Mutations in a minibinder against the flagellar protein FliJ

Target, FliJ from Paracoccaceae: MKDERLARLRQMAEMVLETRSAELARATARRDALREQLTALDRLPPAGADLAASQSWFAFEQWASARRAEINLNLAAREAERLGQLQETRRAFGRSQVLGRLKKV

Starting minibinder, 73 residues: MKKKKKKVKIIIEYDEETEELIIRVKIKDGKKKTEKIIAELDTSKNPWLLDPEWLKEIAEEIKEIIEEELEDE

Modelled complex:
Amino acid sequence: MKDERLARLRQMAEMVLETRSAELARATARRDALREQLTALDRLPPAGADLAASQSWFAFEQWASARRAEINLNLAAREAERLGQLQETRRAFGRSQVLGRLKKV
Amino acid sequence: MKKKKKKVKIIIEYDEETEELIIRVKIKDGKKKTEKIIAELDTSKNPWLLDPEWLKEIAEEIKEIIEEELEDE
Repeated sequence: MKDERLARLRQMAEMVLETRSAELARATARRDALREQLTALDRLPPAGADLAASQSWFAFEQWASARRAEINLNLAAREAERLGQLQETRRAFGRSQVLGRLKKV
Repeated sequence: MKKKKKKVKIIIEYDEETEELIIRVKIKDGKKKTEKIIAELDTSKNPWLLDPEWLKEIAEEIKEIIEEELEDE
């Protein structure tokens, strides 16, 4: 009699969990893409470089430093989004677990 | 309108030894009392299940589900 309602709630909880998990995966991918950009800026100064090569390296490093600052600001925003999605995914997971194990009274 | 009230309480307990969250229901119908474990959750890999605000929310939802189940009887 009431079994249809609980089954529907369980099904809805699974659908919400799948949605939140997909959103978390996308937020994680956006965060990871920025980490890859940050890593791509890490270069060693040329060994044994003459004056011109050293000056070129310093110009690159000045540009890279500004770019890192920009990427780090974006990274902080994407991490805040990811943490919010993680919290939502955890709540959806817990609800799905409870409803899946809920025993008849 | 029929005013038949069964009192439903949701009790959530944590067992530190087993790392399990135990959800019980107590139903009071006049002088008749029923108490039953209705869910057991392993928290060892999901410690966020111990978040008090989430536990309060899920307890309220469970209570609503059980109250509706009892109304259909």

The site comprises the target's Arg90 to Val105, a helix ending in a loop, and its N-terminal residues Met1 to Leu9. Arginines and lysines surround a nonpolar patch, which the binder meets mainly with its helix, its third strand and the loop between them. All structures and outcomes here are computed predictions, not experimental measurements.

1. A39Y+L49N+E68D changes the binder's Ala39 and Leu49, which graze target Arg101 and Gly94, and Glu68, which forms a salt bridge with target Arg5. With these mutations, predicted binding falls sharply. No reliable complex emerges, so contacts cannot identify the cause.

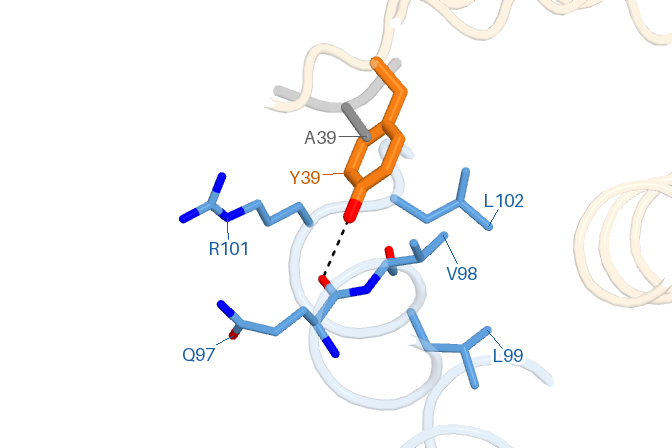
A39Y near target Gln97, Val98, Leu99, Arg101 and Leu102, with the old side chain gray, the new one orange and target residues blue. Each close-up shows one of several predicted models, with close polar atoms joined by dashes; the description keeps to bonds found in a majority of the models.

2. I38V+L41F alters the third strand, where Ile38 rests against target Leu102 and Leu41 against target Gln97, Val98 and Arg101. Carrying both, the binder is predicted to bind far worse than the starting design. Its placement is uncertain, but a rigid ring may fit poorly at position 41.

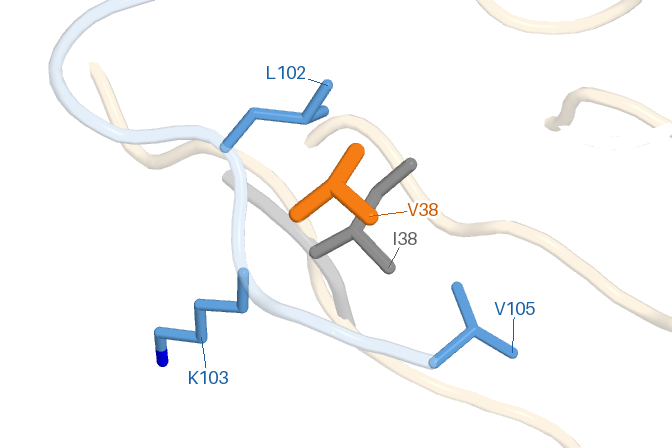
I38V laid onto the earlier pose, with target Leu102, Lys103 and Val105.

3. I23V+E61Q+E69P replaces Ile23, which brushes target Val98, Glu61, which pairs with target Arg95, and Glu69, which lies against target Lys2. The computed result is a large loss, with no dependable binding mode. Proline may disrupt the binder's helix, although its effect is not isolated.

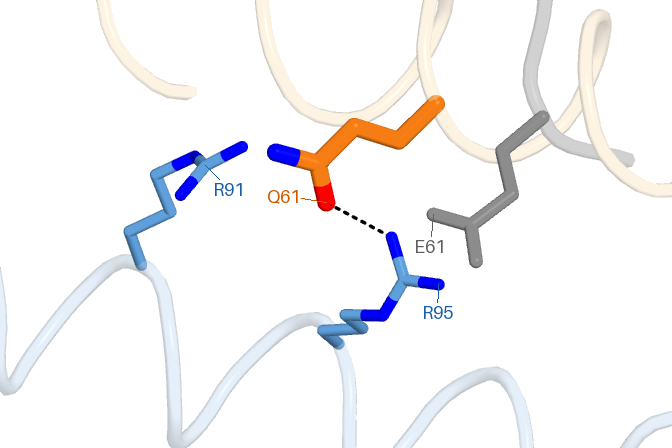
E61Q with target Arg91 and Arg95.

4. I38V+L41E+I65L changes the same two strand residues as mutant 2, plus Ile65, which touches target Leu9 and Leu102. The combination greatly weakens predicted binding and leaves the pose unresolved. A charge at position 41 could be costly beside the target's nonpolar Val98.

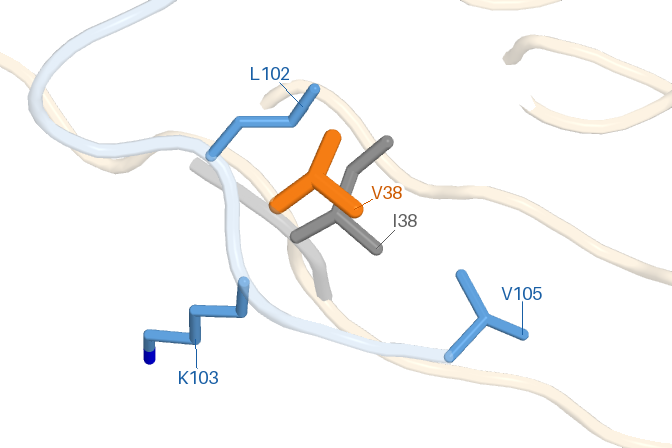
I38V overlaid on the earlier pose, beside target Leu102, Lys103 and Val105.

5. E40Y+W54L replaces Glu40, in slight contact with target Arg101, and Trp54, which covers target Arg91, Gly94 and Val98. The pair is expected to impair binding severely, and no convincing complex forms. Glycine leaves an open patch on the target helix that leucine may cover less well than a ring.

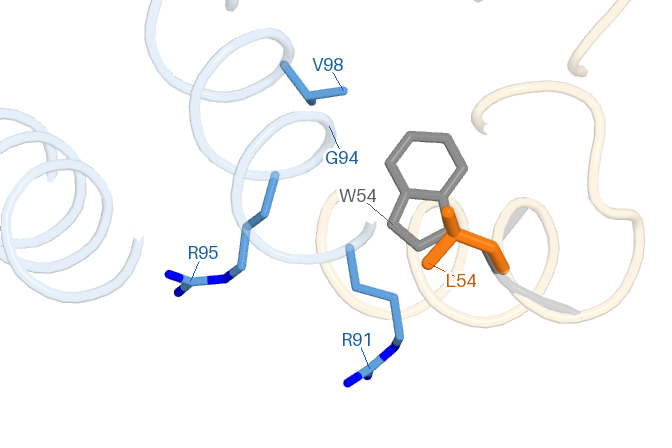
W54L laid onto the earlier pose, with target Arg91, Gly94, Arg95 and Val98.

6. I37V+I38V trims Ile37, which grazes target Lys103, and Ile38, which contacts target Leu102 and shares a backbone hydrogen bond with Lys103. Predicted binding goes up, and this mutant becomes the current lead. The valines keep those contacts, and binder Trp48 now reaches target Gly94. Valine suits a strand, and its smaller size may let the binder settle better. In hindsight, I38V alone is unlikely to explain mutants 2 and 4.

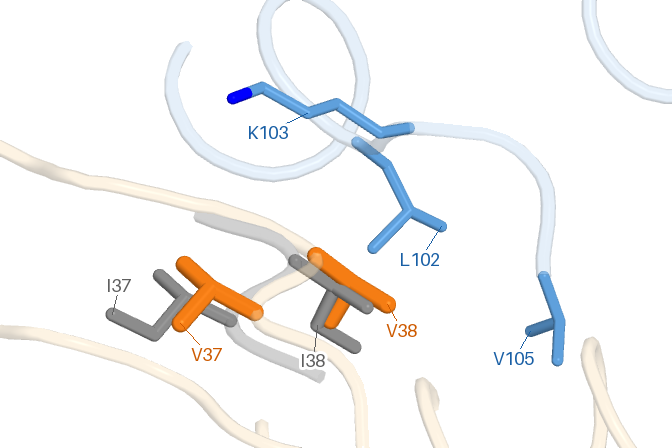
I37V and I38V with target Leu102, Lys103 and Val105.

7. N46E+E61F+E69M changes loop residue Asn46, against target Phe93, and the helix glutamates that meet target Arg95 and Lys2. Carrying these, the binder is predicted to bind better and becomes the current lead. Phe61 lies across target Arg95, Val98 and Leu99, Met69 meets target Met1 and Lys104, and Glu46 has no steady partner. The pose shifts, so that Glu40 pairs with target Arg101 while the strand loses its hydrogen bonds to target Lys103 and Lys104. Added nonpolar packing plausibly outweighs the lost polar contacts, though no single mutation can be credited.

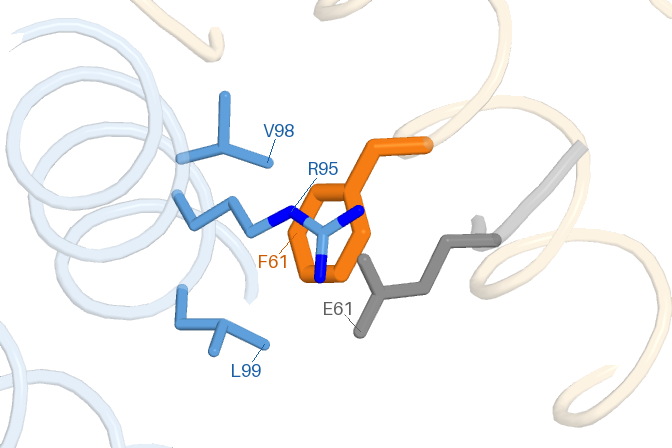
E61F with target Arg95, Val98 and Leu99.

8. E40W+L41H+I66L+D72Y replaces Glu40, paired with target Arg101; Leu41, on target Phe93 and Gln97; Ile66, on target Leu102; and Asp72, hydrogen-bonded to the target backbone at Met1 and Lys2. The predicted result is a loss relative to the current lead. His41 keeps its neighbours, but Leu66 loses steady contact, and Trp40 and Tyr72 only skim target Arg101 and Arg5. The rings apparently give little in return for the polar bonds they remove.

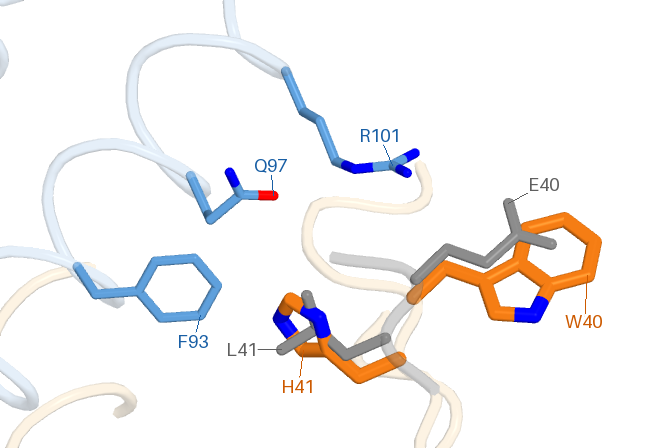
L41H and E40W with target Phe93, Gln97 and Arg101.

9. E40K+L41F+F61L reverses the charge facing target Arg101, enlarges the residue on target Phe93 and Gln97, and replaces the ring over target Arg95, Val98 and Leu99. This greatly weakens modelled binding. Without a trustworthy pose, repulsion, crowding and reduced packing all remain possible causes.

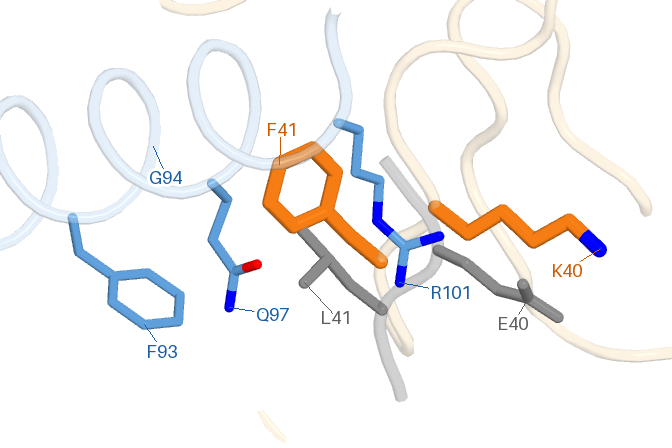
L41F and E40K with target Phe93, Gly94, Gln97 and Arg101.

10. K36E+W54F+M69L+D72F changes Lys36, bonded to the target backbone at Arg101; Trp54, on target Arg90 and Gly94; and Met69 and Asp72, both touching target Met1. The set is expected to impair binding badly, and the binder cannot be placed reliably. Phe72 cannot reproduce aspartate's side-chain hydrogen bonds, which may contribute.

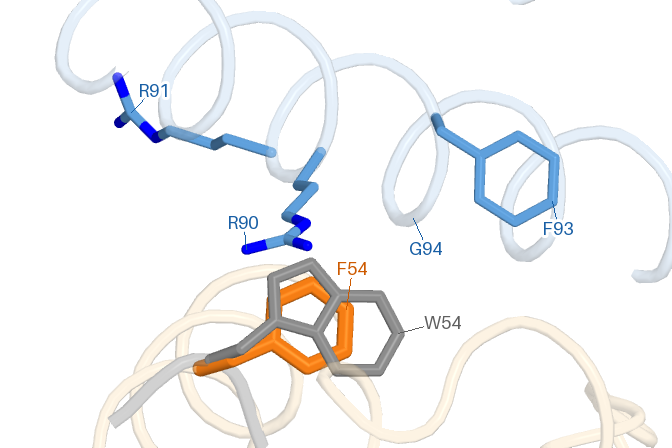
W54F with target Arg90, Arg91, Phe93 and Gly94.

11. E57P+D72V replaces Glu57, salt-bridged to target Arg91, and Asp72 at the target's N-terminus. With both applied, predicted binding drops steeply and no clear pose remains. Two acids facing a basic surface are gone, and proline probably distorts the binder's helix too.

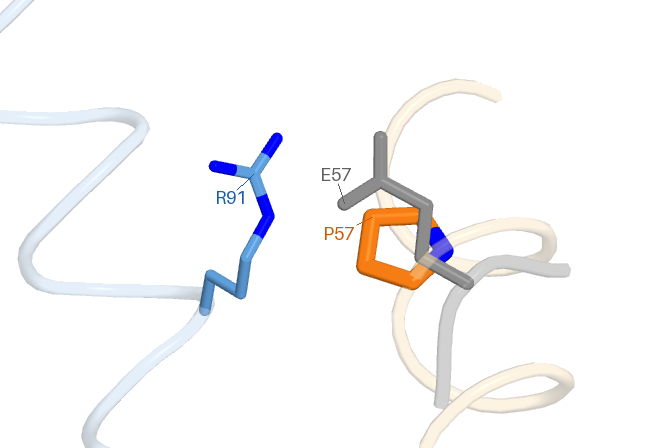
E57P laid onto the earlier pose, with target Arg91.

12. E40G+F61I changes the partner of target Arg101 and the ring on target Arg95, Val98 and Leu99. This mutant is predicted to bind far worse than the current lead. Its geometry is uncertain, but glycine may loosen the strand, and β-branched isoleucine may substitute poorly for a ring on the helix.

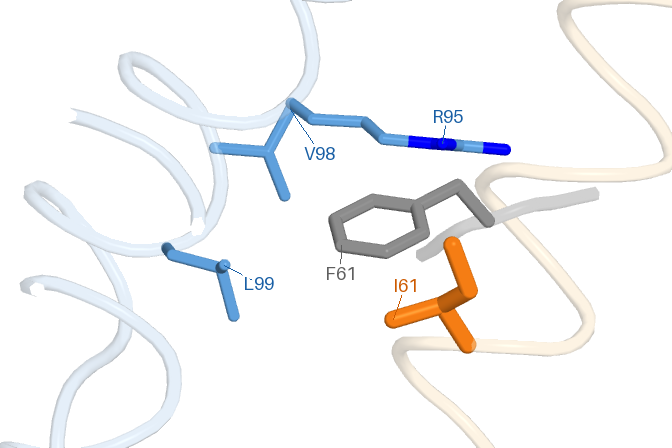
F61I with target Arg95, Val98 and Leu99.

13. E40R+D72I replaces the acids that engage target Arg101 and the target backbone at Met1 and Lys2. The computed result is a large loss, without a credible complex. Making the binder more positive plausibly works against it at this arginine-rich site.

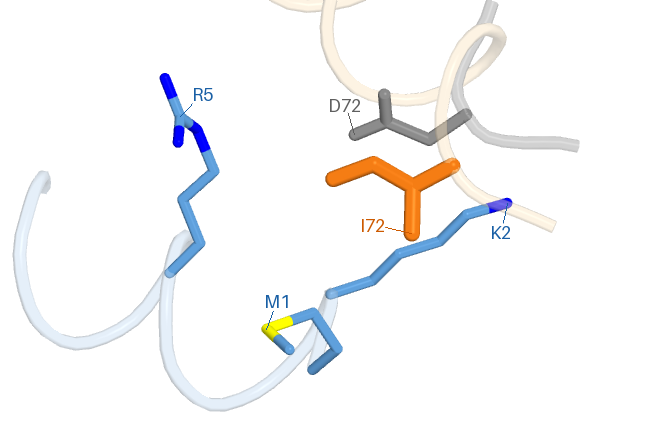
D72I with target Met1, Lys2 and Arg5.

14. K36N+V38A+A39S alters the third strand, where Lys36 bonds to the backbone of target Arg101, Val38 touches target Leu102 and Ala39 grazes Arg101. It strongly weakens predicted binding. The pose shifts, Asn36 has no steady partner, Ala38 and Ser39 make only glancing contacts, and Glu40 loses its salt bridge. Although Val37 picks up target Leu102 and Asp72 pairs with target Arg5, alanine may be too small to seat the strand.

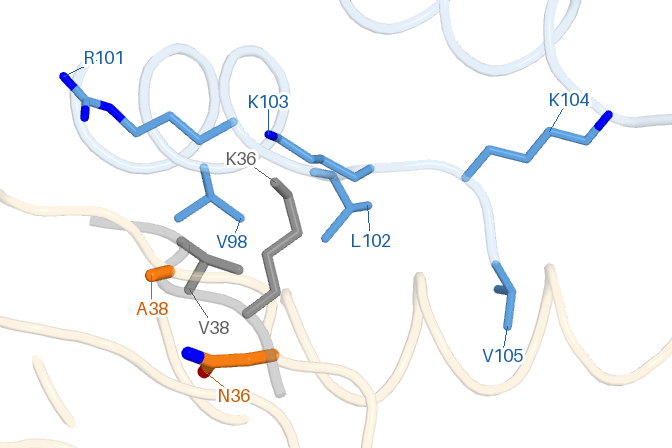
V38A and K36N with target Val98 and Arg101 through Val105.

15. E40K+F61T again changes the acid paired with target Arg101 and the ring over target Arg95, Val98 and Leu99. The pair is expected to impair binding severely, and the pose is undetermined. Threonine is probably too short and polar for that patch, and lysine may repel the arginine.

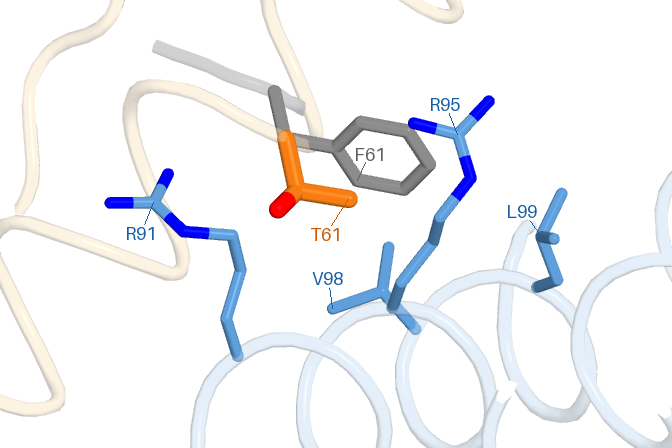
F61T with target Arg91, Arg95, Val98 and Leu99.

16. V38T+L49Y+I66L+D72R replaces Val38 and Ile66, both on target Leu102; Leu49, brushing target Phe93; and Asp72, bonded to target Met1 and Lys2. Predicted binding goes far down, leaving no reliable structure. A hydroxyl beside Leu102 and a positive charge near the target's basic N-terminus are both plausible liabilities.

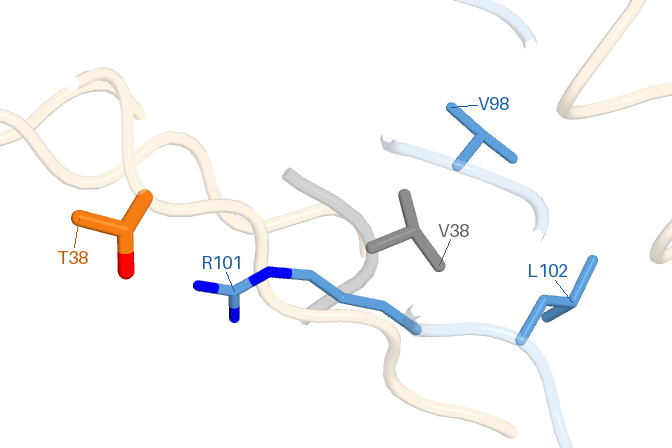
V38T laid onto the earlier pose, with target Val98, Arg101 and Leu102.

17. E19K+L49M+W54F+I58L changes Glu19, which has no steady target contact; Leu49, grazing target Phe93; Trp54, on target Arg90 and Gly94; and Ile58, on target Gly94, Arg95 and Val98. Carrying these, the binder is predicted to bind better and becomes the current lead. Phe54 covers target Gly94, Leu58 touches Gly94 and Val98, and contacts at positions 19 and 49 are unchanged. The strand regains its hydrogen bonds to the target backbone at Lys103 and Lys104, while the Glu40 salt bridge disappears. Repacking around Gly94 may let the strand settle back. W54F alone is therefore unlikely to explain mutant 10.

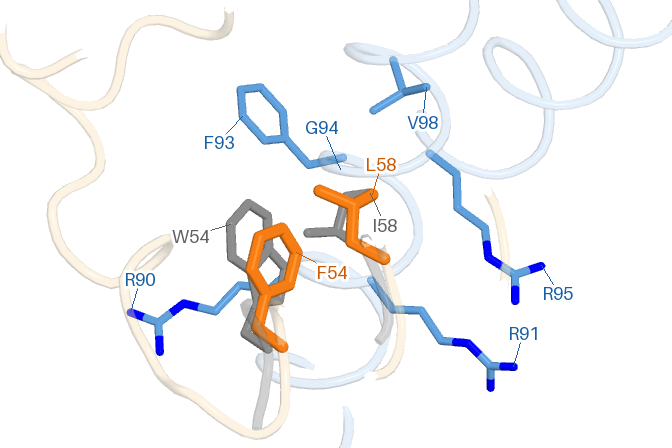
I58L and W54F with target Arg90, Arg91, Phe93, Gly94, Arg95 and Val98.

18. V37I+L58I+F61L+M69E changes Val37, grazing target Lys103; Leu58, on target Gly94 and Val98; Phe61, on target Arg95 and Leu99; and Met69, on target Met1 and Leu102. The predicted result is a large loss relative to the current lead. Ile37 and Leu61 keep the same partners, and Ile58 trades target Gly94 for Arg95. Glu69 pairs with target Lys104 but gives up the methionine's packing and a backbone hydrogen bond to Met1. That exchange may matter, though the contacts do not clearly explain so large a drop.

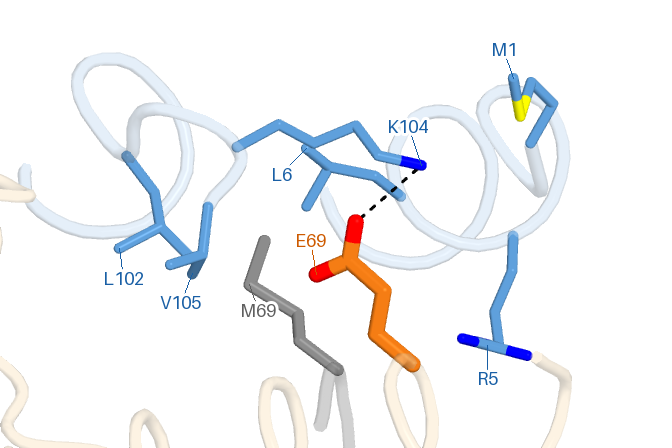
M69E with target Met1, Arg5, Leu6, Leu102, Lys104 and Val105.

The best design is mutant 17, which also carries the mutations of mutants 6 and 7. Its interface is modelled with confidence, and it is predicted to bind far better than the starting design.

Final sequence: MKKKKKKVKIIIEYDEETKELIIRVKIKDGKKKTEKVVAELDTSKEPWMLDPEFLKELAEFIKEIIEEMLEDE

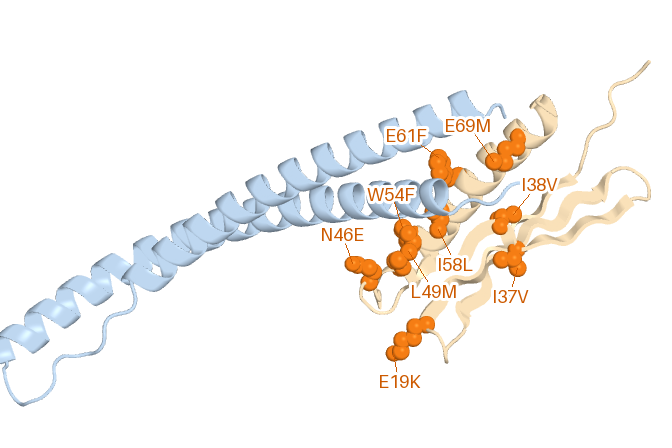
The final complex, with the target pale blue, the binder pale orange and side chains that differ from the start as orange spheres.

The predictions favor a nonpolar binder face along the target's Phe93 to Leu102. On the helix, that means an aromatic ring at position 54 over target Gly94, Leu58 and Ile62 against target Val98, Phe61 across target Arg95 and Leu99, and Met69 against target Met1 and Leu102. In the loop, Trp48 covers target Arg90 and Phe93. The strand does best with moderately sized aliphatic residues, Val38 and Leu41, and with hydrogen bonds to the target backbone at Lys103 and Lys104. Acids suit the rim, with Glu57 facing target Arg91, and Glu68 and Asp72 facing target Arg5.

The predictions disfavor proline in the helix, alanine or threonine at 38, aromatic or charged residues at 41, smaller replacements for Phe61, and the loss of Asp72. Every mutant that replaces Glu40 also fares worse, although the best design does without its salt bridge. Because all these mutations come in combinations, each preference at a single position remains an inference.